Mutating a nanobody against the flagellar biosynthesis protein FlhA

Target, a segment of gammaproteobacterial FlhA: MRVALGRAIVQQWFAGQETLNVMGLDAQLEQVLVQAMNGNGAMEPGLAETLMTQAQQALERHESSGEPPVLVVQHSLRAVLSRFLRRRLRHMSVLSQAEIPDDRTLRVTTVVGGR

Starting nanobody: QVQLVESGGGSVQAGGSLRLSCAASGNTSSDYLMGWFRQAPGKEREGVAALNTRRGDTYYADSVKGRFTVSLDNAKNTVYLQMNSLKPEDTALYYCAAEKTVGRILSLHPSNYDYWGQGTQVTVSA

Structure prediction before any mutation:
Amino acid sequence: MRVALGRAIVQQWFAGQETLNVMGLDAQLEQVLVQAMNGNGAMEPGLAETLMTQAQQALERHESSGEPPVLVVQHSLRAVLSRFLRRRLRHMSVLSQAEIPDDRTLRVTTVVGGR
Amino acid sequence: QVQLVESGGGSVQAGGSLRLSCAASGNTSSDYLMGWFRQAPGKEREGVAALNTRRGDTYYADSVKGRFTVSLDNAKNTVYLQMNSLKPEDTALYYCAAEKTVGRILSLHPSNYDYWGQGTQVTVSA
Repeated sequence: MRVALGRAIVQQWFAGQETLNVMGLDAQLEQVLVQAMNGNGAMEPGLAETLMTQAQQALERHESSGEPPVLVVQHSLRAVLSRFLRRRLRHMSVLSQAEIPDDRTLRVTTVVGGR
Repeated sequence: QVQLVESGGGSVQAGGSLRLSCAASGNTSSDYLMGWFRQAPGKEREGVAALNTRRGDTYYADSVKGRFTVSLDNAKNTVYLQMNSLKPEDTALYYCAAEKTVGRILSLHPSNYDYWGQGTQVTVSA
């Protein structure tokens, strides 16, 4: 059950913190990824390489600030991005908002694909 | 689609105050992540304050915390930025921005916002 797994991941990295500092996706990148999922569910090789590079760079920035390796994405992207990113970024947790307790505030402090 | 119009910019001396307004029109029935951004000449656009209209949560850049306050008037679909104790380094073109949200997200990153106003100038003289 993804809700129970999400609560466990939140407890692991954030415990009872009211405000969670997370990574998010650039809005345009997220749009492109959603459109790719509406097709055959596969990313074009160029998009896949760009996504992995941008995620690695964002993760390095995020963790250098002392923040946990948690990326929050749209529900439709969660599973696909989790599998894809774990190929090189094994410790990254990918969640959707639905998997995070409603009483928490999410601050996007690092953006994958953004400036 | 939402349209955003900023107002309230102007010139003040250091230590003064201004209140910026961001009037929203169009599809205003949804919850929004609202943000204030600024861009000084030769610098990148930076986030100043954010407000999530669902819960009223706010998030401030460290450089303005304690001096600036963001608030919402639901009846007028207007977000305000009250700027107190202004400094010359606050001089910039100030933008209002919005993004539809179903959650409780706050962000000071411009890349998380799809809708933008045209900006209002704030000039703070020493």

The site centered on the target's T105–V108 strand, flanked by helical Q97, acidic loop residue D102, and a patch around L25, A27 and V111. The nanobody's CDR3 paired with that strand through backbone hydrogen bonds, with CDR2 alongside.

All structures and binding outcomes here were computed, not measured. Numbering is sequential along each chain, and residues are the nanobody's unless marked as the target's. Each design was built from and compared with the best so far, the incumbent.

1. R104E reversed the charge of a CDR3 arginine that formed a salt bridge with target D102 and hydrogen bonds to the surrounding backbone. The predicted consequence was greatly weakened binding. No reliable pose emerged, but glutamate would presumably repel target D102 and could not donate arginine's side-chain hydrogen bonds.

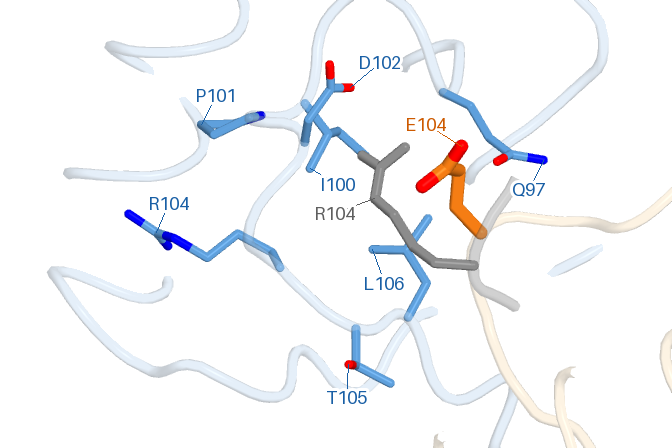
R104E overlaid on the incumbent's pose near target Q97 and D102, with the old side chain gray, the new one orange and target residues blue. Throughout, dashed lines are the polar contacts of just the one model drawn; the description keeps to bonds found in a majority of the models.

2. R55Y+L106N+D114E changed a CDR2 arginine bonded to the backbone of target D102 and R104, a strand-pairing leucine resting on target T105, and an aspartate grazing target A27. Predicted affinity sank below the incumbent's. The complex could not be modelled with confidence, and no single mutation could be blamed.

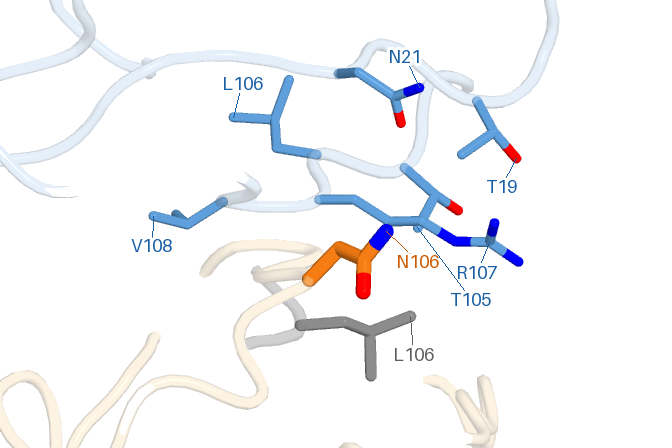
L106N overlaid on the incumbent's pose beside target T105–V108.

3. G103A added a methyl group to a CDR3 glycine that only brushed target Q97. The modelled interaction benefited, and this became the incumbent. A103 packed against target Q97, R54 gained a salt bridge to target D102, and R104 rearranged its hydrogen bonds. Alanine may have filled a small gap or steadied the loop.

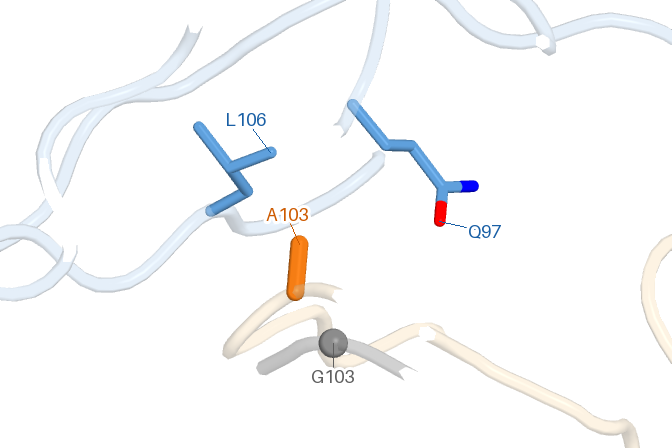
G103A beside target Q97 and L106.

4. H109R replaced a CDR3 histidine that lay against target V108, T109 and V111 and bonded to the backbone of target T109. Binding was predicted to be much poorer. There was no trustworthy pose to explain why, though the longer side chain may have fitted badly in this version of the loop.

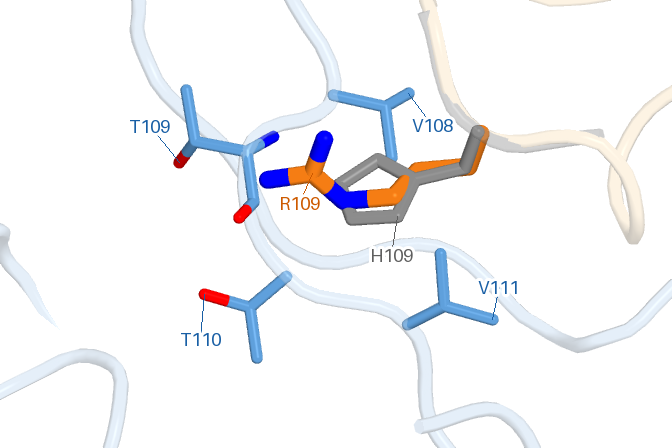
H109R overlaid on the incumbent's pose near target V108–V111.

5. The binder was altered by A103Y, putting an aromatic ring where alanine met target Q97. Its predicted grip was loosened sharply. The model gave no dependable pose; a space suited to a methyl group was probably too tight for tyrosine.

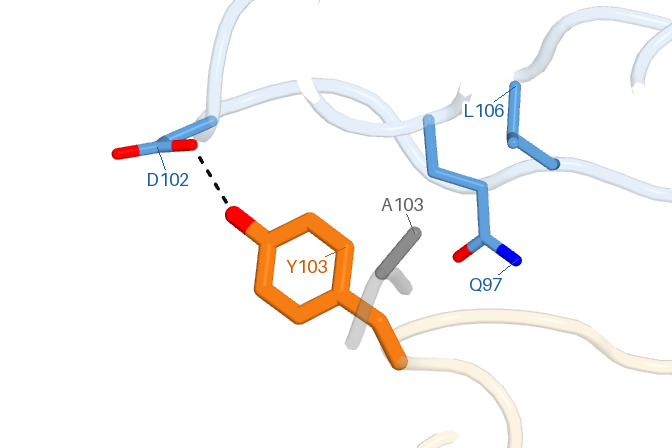
A103Y with target Q97, D102 and L106.

6. N112M replaced a CDR3 asparagine hydrogen-bonded to the backbone of target L25. It seemed to enhance computed affinity and was carried forward. Methionine nestled against target G24, V108 and V111, while S107 gained a bond to the backbone of target V108 and H109 lost its contacts with target T109. Covering this nonpolar patch plausibly outweighed the lost hydrogen bonds.

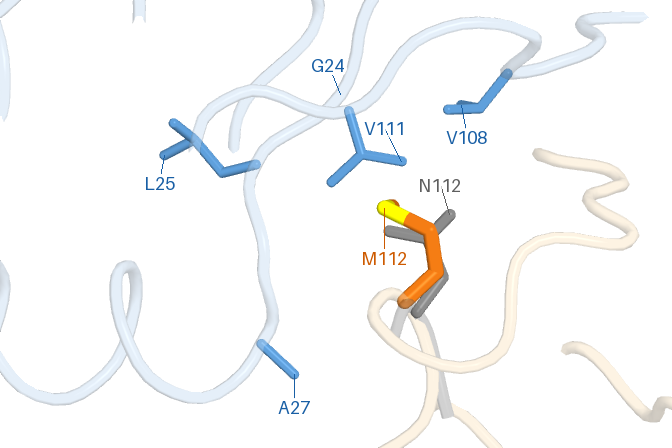
N112M among target G24, L25, V108 and V111.

7. L106V shortened the residue whose backbone paired with target L106 and V108. The predicted result was preserved binding, so the incumbent stayed. Valine kept the pairing and touched target R107, consistent with its general ease in β-strands.

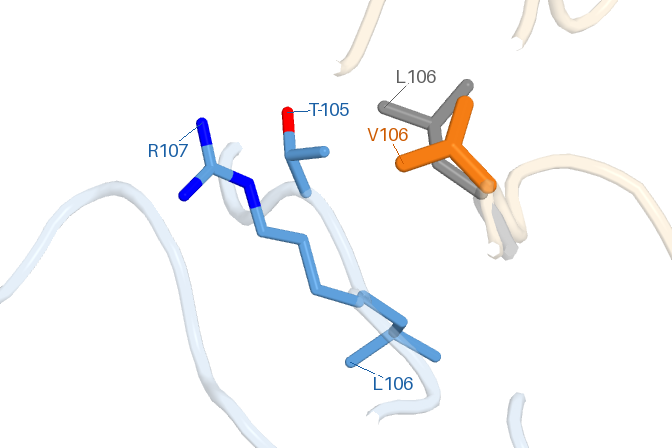
L106V beside target T105, L106 and R107.

8. Y59R swapped out the CDR2 tyrosine lying against target R107. The variant's expected affinity fell far below the incumbent's. Its placement was uncertain, but a likely cause was trading a favorable tyrosine–arginine contact for two neighboring positive charges.

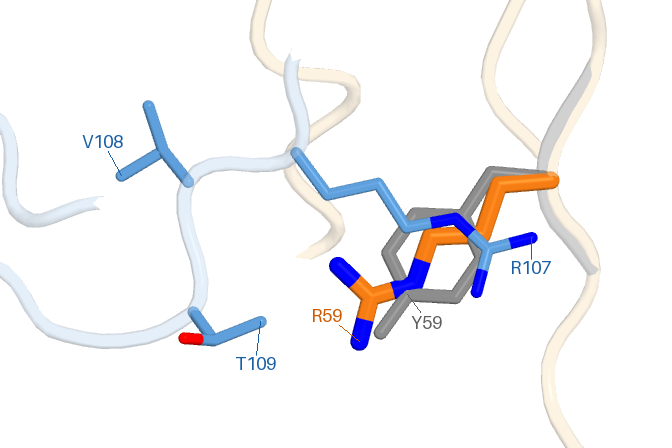
Y59R overlaid on the incumbent's pose near target R107–T109.

9. L106G removed the side chain from the residue paired with target L106 and V108. The modelled interaction suffered badly, with no convincing pose. Glycine can make the same backbone bonds, so leucine and valine probably contributed by holding the strand in shape and shielding those bonds.

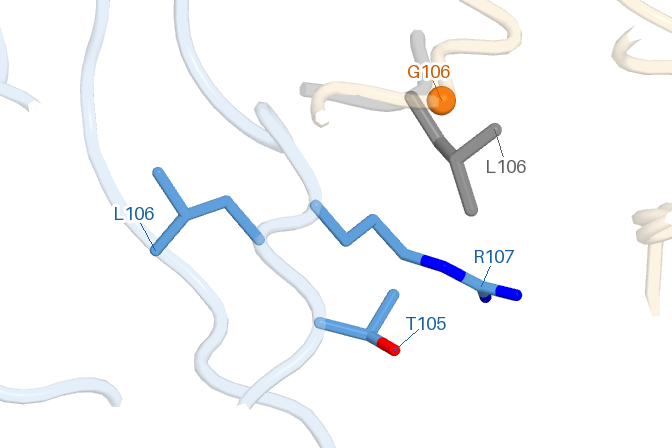
L106G beside target T105, L106 and R107.

10. R104P replaced the arginine that bridged to target D102 and bonded to the backbone of target Q97, I100, P101 and R104. Binding was expected to be far poorer. No clear pose was found, but proline lacks both arginine's charged group and the backbone NH used in strand pairing.

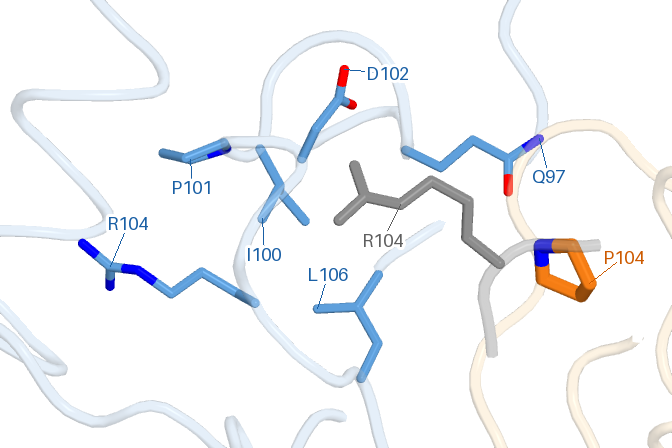
R104P overlaid on the incumbent's pose near target Q97, P101 and D102.

11. S107D altered a CDR3 serine hydrogen-bonded to the backbone of target V108. The binder's computed grip became much looser, and its position was unresolved. Aspartate cannot donate a hydrogen bond as serine's hydroxyl does, and its charge may have been costly to bury against the strand.

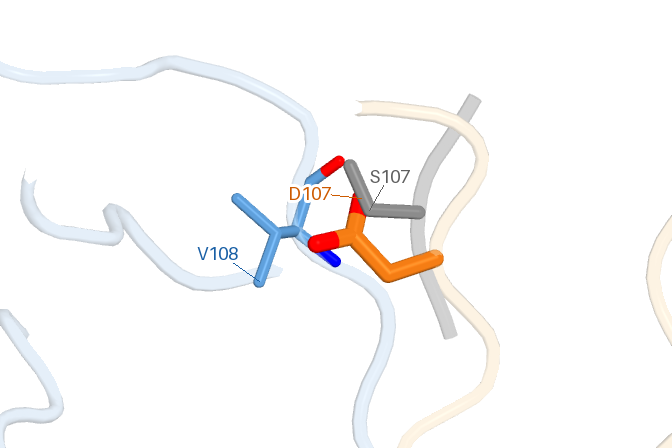
S107D next to target V108.

12. V102T introduced a hydroxyl where a CDR3 valine touched target Q74 and Q97. It appeared to raise predicted affinity and became the incumbent. T102 bonded to target Q97 through both backbone and side chain, and T101 bonded to it too. R55 gained a salt bridge to target D102, although D57 and R104 lost some hydrogen bonds. Threonine likely suited the glutamine by offering a polar partner of valine's shape.

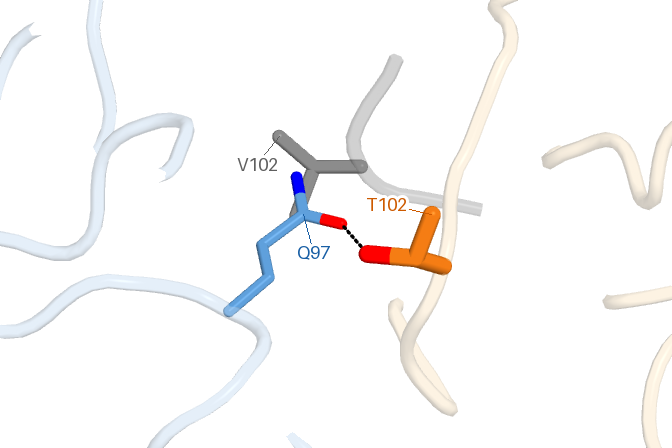
V102T beside target Q97, with the old binder overlaid on the new pose.

13. T101V+H109R+D114S changed a threonine bonded to target Q97, a histidine resting on target V111 and G114, and an aspartate bonded to target Q31. The predicted consequence was strengthened binding, and all three were kept. V101 and S114 made only glancing contact, but R109 bonded to the backbone of target T109 and lay against target V111 and R115. S111 also gained contacts with target G114 and R115. Since H109R alone had fared badly in design 4, its effect apparently depended on its companions or on the intervening N112M and V102T. The gain could not be assigned to one mutation.

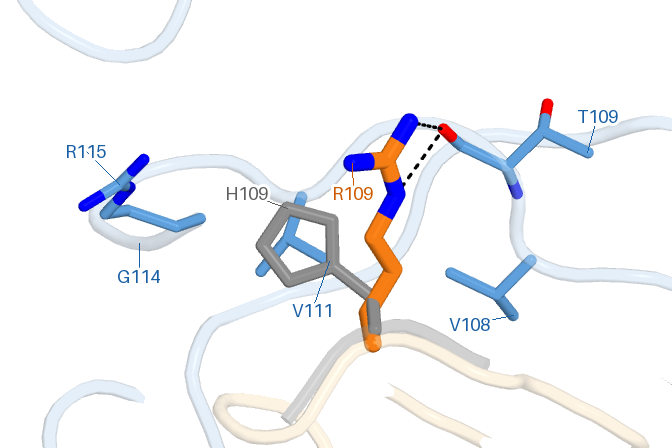
H109R with target T109, V111, G114 and R115.

14. T102N+A103F+S114D changed two residues holding target Q97 and a serine skimming target A27. Modelled affinity dropped far below the incumbent's. N102 lost threonine's bonds to target Q97, F103 packed against target Q97 and L106, and D114 regained the bond to target Q31. Elsewhere, R55 lost its salt bridge and M112 its contact with target G24. Lost bonding at 102 and bulk at 103, echoing A103Y, were plausible causes, though neither was isolated.

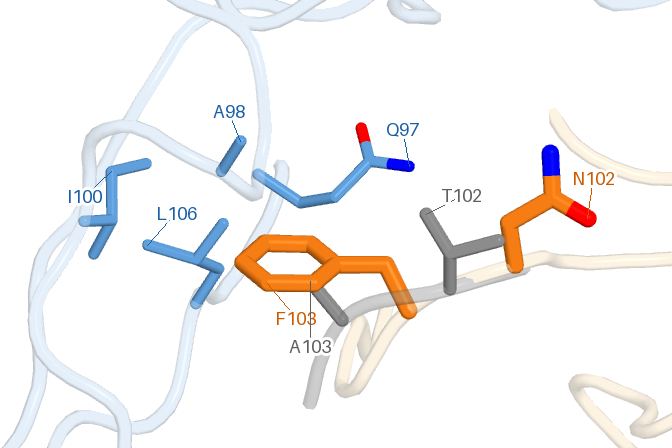
A103F and T102N near target Q97, A98, I100 and L106.

15. L106V was applied to the newer incumbent, whose leucine touched target T105 and paired with target L106 and V108. Binding was predicted to be comparable, and leucine stayed. Valine again kept the backbone bonds and leaned on target R107, suggesting that either side chain could support the strand.

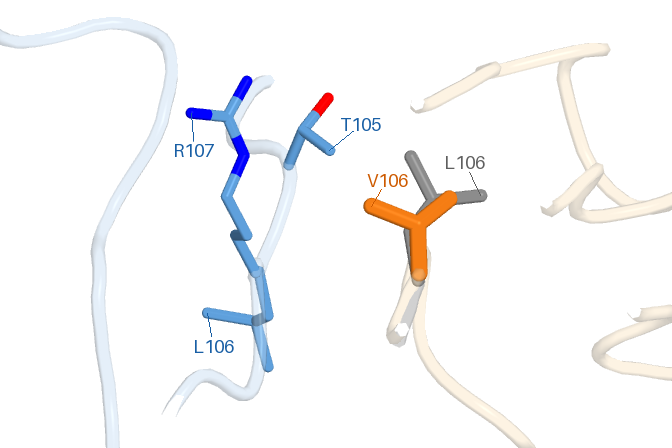
L106V alongside target T105–R107.

16. S111D replaced a CDR3 serine that touched target G114 and bonded to the backbone of target A27 and R115. The modelled interaction was essentially unaffected, and the mutation was not kept. Aspartate retained those contacts and added one with target V111, but sat near target D26, whose like charge may have offset any gain.

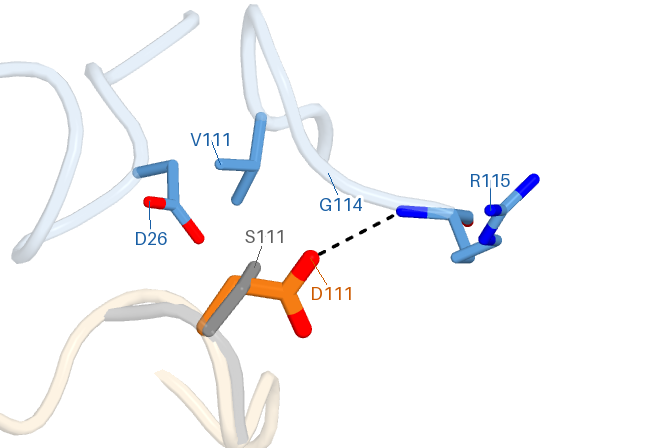
S111D among target D26, V111, G114 and R115.

The best overall was design 13, carrying T101V+V102T+G103A+H109R+N112M+D114S. It had a confidently modelled interface and was predicted to bind far better than the starting nanobody.

Its sequence: QVQLVESGGGSVQAGGSLRLSCAASGNTSSDYLMGWFRQAPGKEREGVAALNTRRGDTYYADSVKGRFTVSLDNAKNTVYLQMNSLKPEDTALYYCAAEKVTARILSLRPSMYSYWGQGTQVTVSA

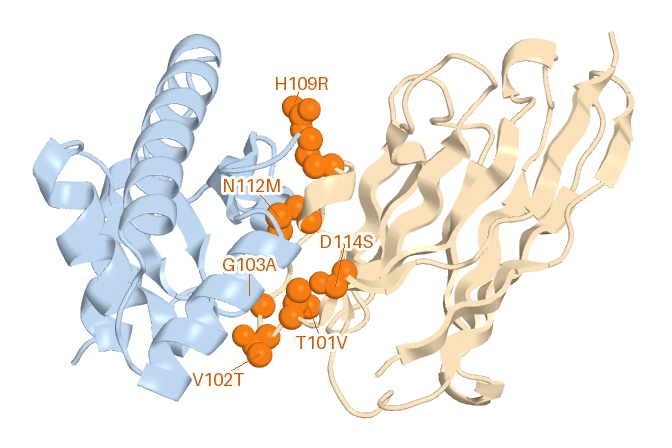
The final complex, with the target pale blue, the nanobody pale orange and the mutated side chains as orange spheres.

For this target, the predictions favored a CDR3 paired with the target's T105–V108 strand, supported by leucine or valine at 106 and a small hydrogen-bond donor, serine, at 107. They favored arginine at 104 facing target D102, with R54 and R55 supplying salt bridges, and tyrosine at 59 against target R107. Target Q97 was best met by threonine at 102 and alanine at 103, and the nonpolar patch at target G24, V108 and V111 by methionine at 112.

They argued against glutamate or proline at 104, glycine at 106, aspartate at 107, arginine at 59 and aromatic bulk at 103. Position 111 tolerated an acid, while arginine at 109 was accommodated only after other CDR3 residues had changed.